# Substitutions in a minibinder against a rubrerythrin family protein

The target is a rubrerythrin family protein from Bacteroidota.

Target sequence: MATGTKTRSNARSAQTEGLPNEKFQALFMAELKDIYWAEKHLYKFLQKIQKYISTHQLLMTVADHEAETAIHIERLEEVFALMDKKPSGQKCEAMAGLIHEAQDFIDDTDAMVRDAALIISLQKMEHYEIASYGSLRTLAAMMNKPRASDILGTTLLEEKDADSMLTNIAETSVNEEAVME

Starting binder sequence: MPTLDELADKIARFANDNASFESYREILDAIFELARRELGDSPEIQRLQRFHERKLERDGEIMAGMSPEEKEQVLREYMGKRLLFLLRHIRAQQ

In silico complex, binder last:
Amino acid sequence: MATGTKTRSNARSAQTEGLPNEKFQALFMAELKDIYWAEKHLYKFLQKIQKYISTHQLLMTVADHEAETAIHIERLEEVFALMDKKPSGQKCEAMAGLIHEAQDFIDDTDAMVRDAALIISLQKMEHYEIASYGSLRTLAAMMNKPRASDILGTTLLEEKDADSMLTNIAETSVNEEAVME
Amino acid sequence: MPTLDELADKIARFANDNASFESYREILDAIFELARRELGDSPEIQRLQRFHERKLERDGEIMAGMSPEEKEQVLREYMGKRLLFLLRHIRAQQ
Repeated sequence: MATGTKTRSNARSAQTEGLPNEKFQALFMAELKDIYWAEKHLYKFLQKIQKYISTHQLLMTVADHEAETAIHIERLEEVFALMDKKPSGQKCEAMAGLIHEAQDFIDDTDAMVRDAALIISLQKMEHYEIASYGSLRTLAAMMNKPRASDILGTTLLEEKDADSMLTNIAETSVNEEAVME
Repeated sequence: MPTLDELADKIARFANDNASFESYREILDAIFELARRELGDSPEIQRLQRFHERKLERDGEIMAGMSPEEKEQVLREYMGKRLLFLLRHIRAQQ
């Protein structure tokens, strides 16, 4: 749609060459609301599960990640502000399902197998978040929102680190103890 | 004032042969001193430091129930990685 009658047509043309269309922004905002909901619910879940954890290293990892998740929520609120939007969530069916499955494991397993089952559930949640933050970071960059992209990338790095810690615990301490019982 | 590379070397020695709460705190303090020098005393750096101070408090609660051997393993492996992740975070902010 040409606007060549205005005095700023060259400047608008140059600027709009790099601007995303409304559908990219709508996709970004939908995914942002999704991960905001997910992080808020994960935060509560991480608080709830600590009393069921038997392995000290897993408890440290979960306690650390609970505190990190509070920061992730604050960073998402900053991203909403960069988009000139008030923070709001949209139910994340994927995270809701993952939390539901994890709660079923807590109810159905004994102490040592429970830790192993929780690691499985927590790693699935981390991989969901890794995918989500990776996509959001890329979309923000495509939309020429470099500050938002940097913020999202910081959280992505932390989610990858959390997953790495869970893998290490699974391979060294928790699974060895569960097998020995 | 240590550089990023010198701090990475200290973390490696911590993980291999010098793991204690005292050496952990020394390295942690040095990382934040470096961060303030390179990046300024921003609200983000202040928040990260308080966050890591709260982690140490929680560590004390959890580790109180550990054997000496378990505490040493946690210091070397888990807490060493935590320091490395923080240093990488600071490097990424430059």

All structures and binding effects here are model predictions, and experiments might show otherwise.

## Trial 1: I62T and Y78H

The binder carrying I62T and Y78H is flagged as probably binding far more loosely than the starting design, the first baseline. I62, in helix 3, packs against target H56, L59 and M60, whereas threonine reaches only M60. In helix 4, histidine keeps the packing of Y78 and its hydrogen bond to target D64, but loses the bond to the M60 backbone. Reduced nonpolar contact at position 62 is a plausible cause, though the pair cannot be separated. Neither substitution is kept.

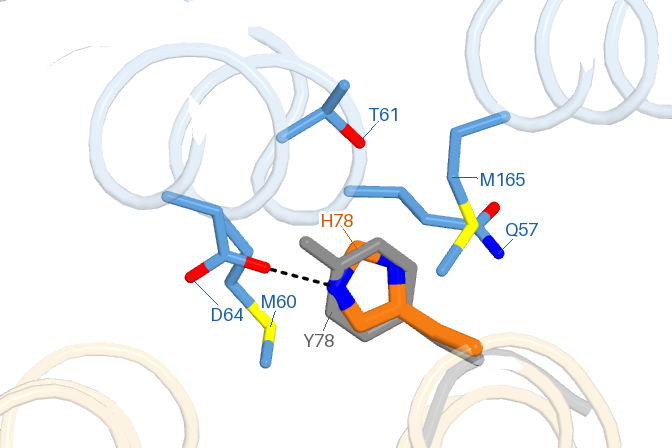
Y78H beside target M60, T61, D64 and M165, with the old side chain gray, the new one orange and target residues blue. The close-ups each come from a single predicted structure, whose polar contacts are dashed; the text counts only contacts that most of the models share.

## Trial 2: K81E

With K81E, the binder is predicted to hold the target much as the baseline does. This helix 4 position loses a hydrogen bond to target N168 but still packs on M165. Tolerance of a charge reversal suggests that the side chain's carbon stem matters more than its tip. Lysine stays.

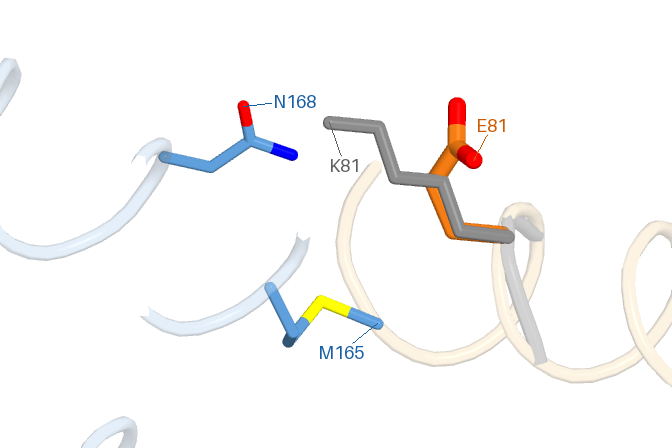
K81E with target M165 and N168.

## Trial 3: E70R and Y78F

E70R and Y78F together bring predicted binding down from the baseline. In helix 4, E70 packs on and hydrogen-bonds to target H56, while arginine bonds to Q57 instead. Phenylalanine at 78 extends its packing to target Q57 and I169 but, lacking a hydroxyl, gives up the bonds to D64 and the M60 backbone. The salt bridge from binder E44 to target R75 also disappears. Added packing apparently cannot replace these polar contacts, and the pair is dropped.

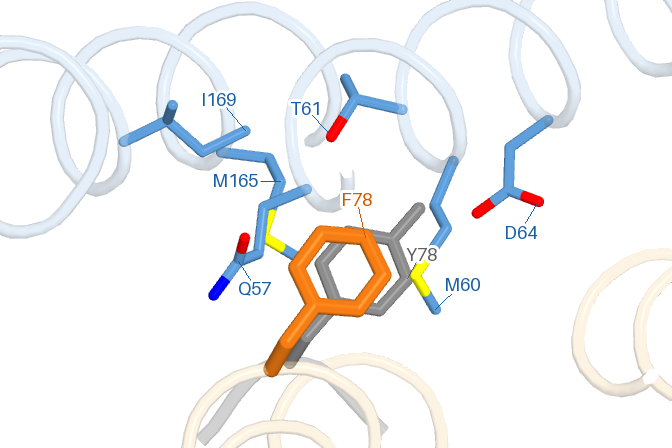
Y78F with target Q57, M60, T61, D64, M165 and I169.

## Trial 4: K55V

The K55V variant is expected to bind more strongly than the baseline. K55, in helix 3, packs on target D64 and forms a salt bridge with E68; valine keeps only the packing. Nearby, binder R54 gains a salt bridge to target E66 and packs on A67, while binder R47 loses its bridge to E74. A compact side chain may let the helices settle together more favorably, even at the cost of an ion pair. K55V enters the baseline.

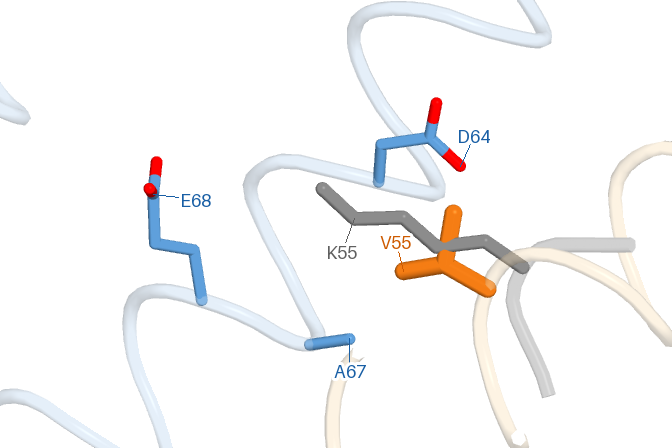
K55V with target D64, A67 and E68.

## Trial 5: L48M

In the L48M variant, computed recognition of the target is about equal to that of the baseline. L48, in helix 3, only grazes target R75, and methionine finds no lasting partner. The position seems too peripheral for this conservative exchange to matter, and leucine remains.

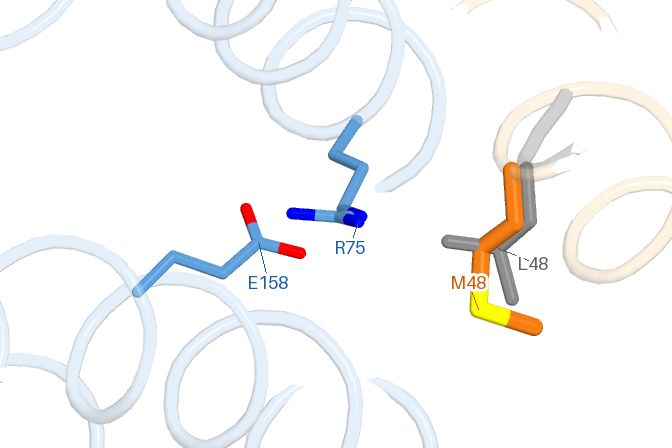
L48M with target R75 and E158.

## Trial 6: R82K

R82K is flagged as probably indistinguishable from the baseline. From helix 4, either side chain forms a salt bridge with target D64, which suggests that a positive charge suffices without arginine's particular geometry. Arginine is retained.

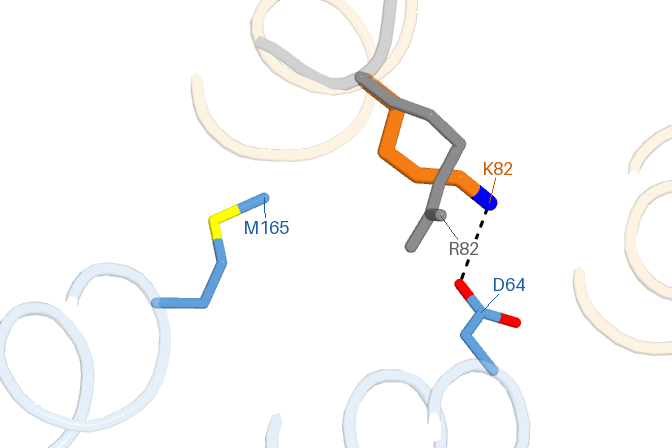
R82K with target D64 and M165.

## Trial 7: V55R and R58Y

With V55R and R58Y, the binder is predicted to hold the target far more loosely. Arginine at 55 adds a salt bridge to target D64 and packs on A63. A turn along helix 3, tyrosine also packs on A63, replacing the hydrogen bond from R58 to target Q50. Binder R54 loses target E66 and A67, and binder R47 loses I71. The bulky newcomers may crowd this face of the helix, although their separate shares are unknown. Both are discarded.

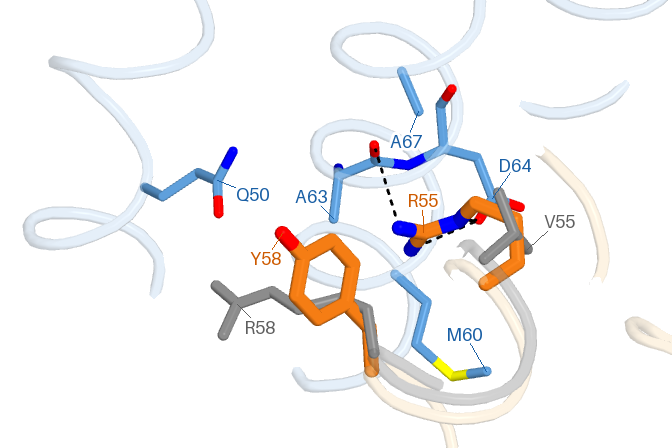
V55R and R58Y with target Q50, M60, A63, D64 and A67.

## Trial 8: R47V

R47V lowers predicted binding relative to the baseline. Here R47, in helix 3, lies across target I71 and E74 and forms a salt bridge with E78. Valine touches only I71, and the salt bridges of binder E44 and R54 also lapse. Reach and charge seem to justify arginine despite its proximity to the positive target R75, and it stays.

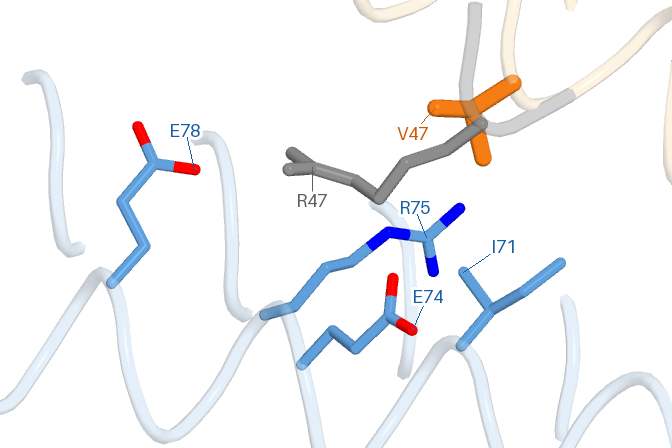
R47V with target I71, E74, R75 and E78.

## Trial 9: E44Y

The E44Y variant is expected to bind much more weakly than the baseline. E44, in helix 3, forms a salt bridge with target R75 that a neutral aromatic ring cannot reproduce. The variant yields no reliable binding arrangement, so its contacts are unknown; lost charge and added bulk are both possible causes. Glutamate stays.

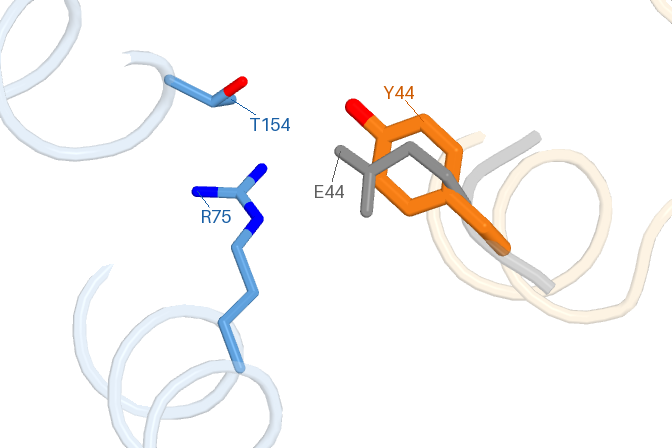
E44Y, laid onto the earlier design's pose, with target R75 and T154.

## Trial 10: R58M

In the R58M variant, predicted recognition is on a level with the baseline. Methionine trades the hydrogen bond to target Q50 for packing on A63, and binder R54 loses target E66 and A67. Those contacts thus appear replaceable, a caution against crediting R54 alone for the gain with K55V. The baseline is unchanged.

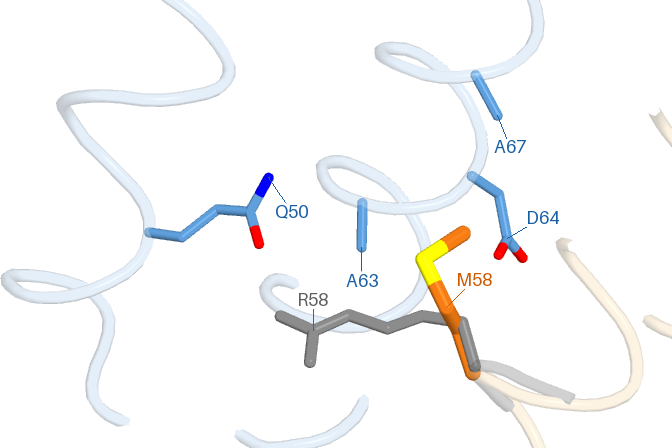
R58M with target Q50, A63, D64 and A67.

## Trial 11: Y78H and F85N

Y78H with F85N is flagged as probably binding more tightly than the baseline. Histidine preserves the hydrogen bond to target D64 and the packing on M60, T61 and M165. Further along helix 4, F85 packs on target D161 and M165, whereas asparagine merely brushes D161. Binder R54 gains a hydrogen bond to target Y43.

Removing a nonpolar ring from beside an aspartate may help, but the contacts do not clearly explain the gain, and neither substitution is tested alone. Histidine's compatibility here points toward I62T as the liability in trial 1, albeit on a different background. Both substitutions join the baseline.

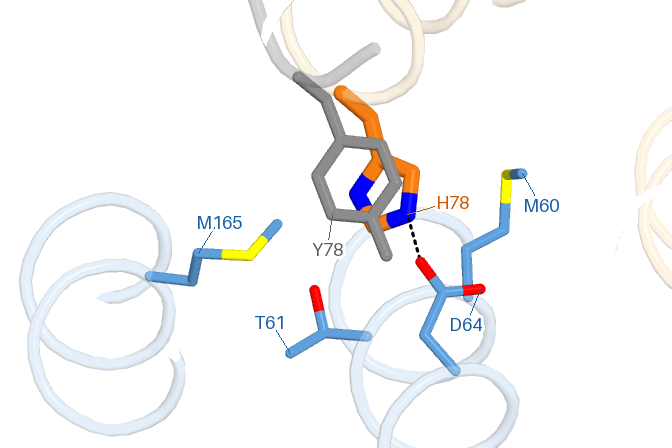
Y78H with target M60, T61, D64 and M165.

## Trial 12: E44N

With E44N, the binder is predicted to hold the target more loosely than the baseline does. Asparagine still reaches target R75, but through a neutral hydrogen bond in place of a salt bridge. A new bridge from binder R47 to target E74 does not make up the difference. Since asparagine adds no bulk, the charge itself appears important, and E44 is kept.

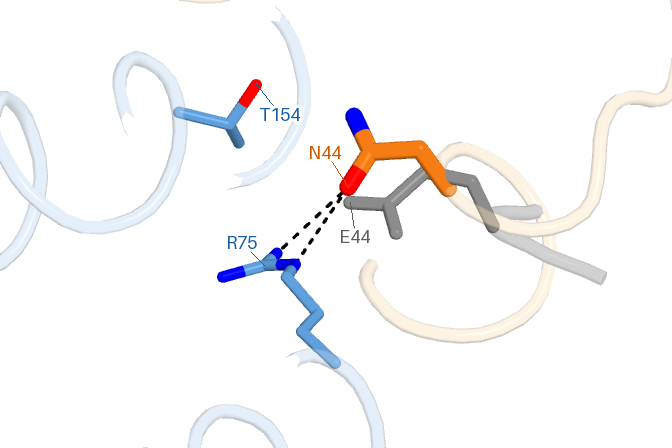
E44N with target R75 and T154.

## Trial 13: V55R and E77T

V55R and E77T together reduce computed binding. Arginine, like valine, packs on target D64, this time without a salt bridge, and binder R54 loses its bonds to target Y43 and E66. Position 77, in helix 4, has no persistent contact before or after. Suspicion therefore falls on the long side chain at 55, though an indirect effect of threonine on its helix remains possible. Neither is carried forward.

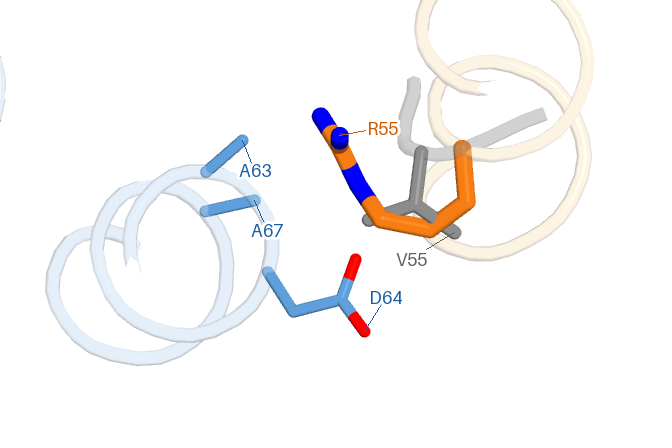
V55R with target A63, D64 and A67.

## Trial 14: E44R

The E44R variant is expected to show far weaker binding than the baseline. It replaces the acidic partner of target R75 with a like charge, and no dependable model of the complex emerges. Repulsion is a reasonable inference, consistent with the losses seen for tyrosine and asparagine, which also remove the negative charge. Glutamate remains.

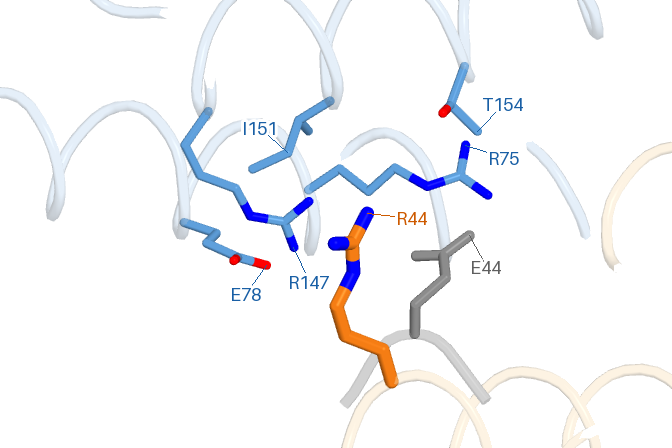
E44R, laid onto the earlier design's pose, with target R75, E78, R147, I151 and T154.

## Trial 15: R50L

In the R50L variant, predicted recognition is poorer than in the baseline. R50, in helix 3, forms a salt bridge with target E74, while leucine makes no sustained contact. Binder R47 also loses its packing on E74, and binder R54 its bond to target Y43. The acidic site seems to need a long, positive partner, so arginine stays.

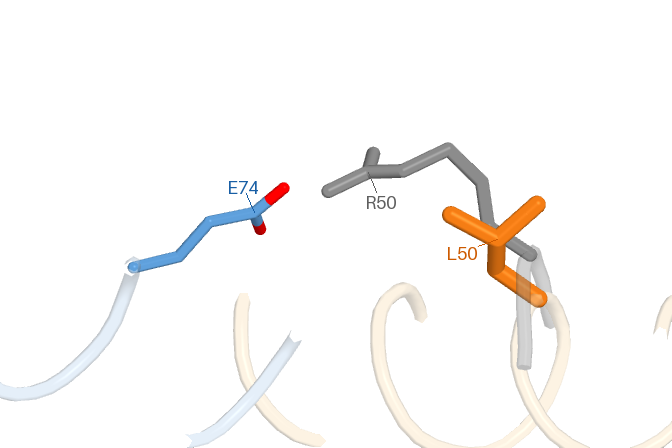
R50L with target E74.

## Trial 16: K81R

K81R is flagged as probably binding about as well as the baseline. Arginine keeps the packing on target M165 and gains a salt bridge to D161, but binder R88 loses its own bridge to that aspartate. The interaction seems simply to change hands, and lysine is retained.

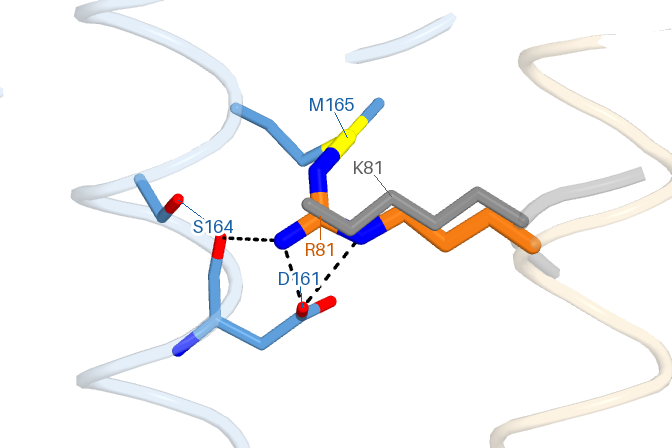
K81R with target D161, S164 and M165.

## The resulting design

The best design is that of trial 11, carrying K55V, Y78H and F85N. It is predicted to bind far better than the starting design, with a confidently modelled interface.

Final binder sequence: MPTLDELADKIARFANDNASFESYREILDAIFELARRELGDSPEIQRLQRFHERVLERDGEIMAGMSPEEKEQVLREHMGKRLLNLLRHIRAQQ

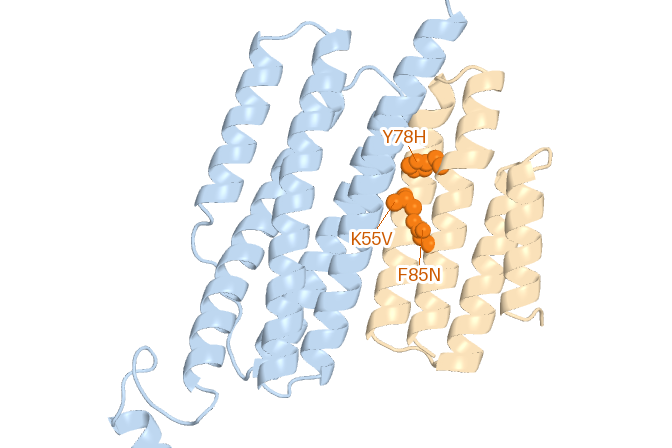
The final complex, with the target pale blue, the binder pale orange and side chains that differ from the start as orange spheres.

## What the predictions favor

On helix 3, the predictions favor complementary charges. The clearest requirement is an acidic residue at binder position 44, facing target R75. Long, positive side chains suit positions 47 and 50, which meet target E78 and E74. Position 55 does best with compact valine against target D64.

Nonpolar side chains cover the neighboring surface. Binder F51 rests on target A67, E68 and I71, while binder I62, M63, M66 and V74 gather around target M60. Of these, only I62 is varied, and only in a pair, so their importance is inferred mainly from the structure.

On helix 4, the favored residue at 78 is a ring that both packs and hydrogen-bonds to target D64, with histidine doing well alongside asparagine at 85. Either arginine or lysine serves at 82, and positions 48, 58 and 81 tolerate the single substitutions tried.

The predictions argue against neutralizing or reversing position 44, placing shorter nonpolar residues at 47 or 50, and, less certainly, shrinking 62 or lengthening 55. An added salt bridge is no assurance of improvement when it displaces a neighbor's contacts.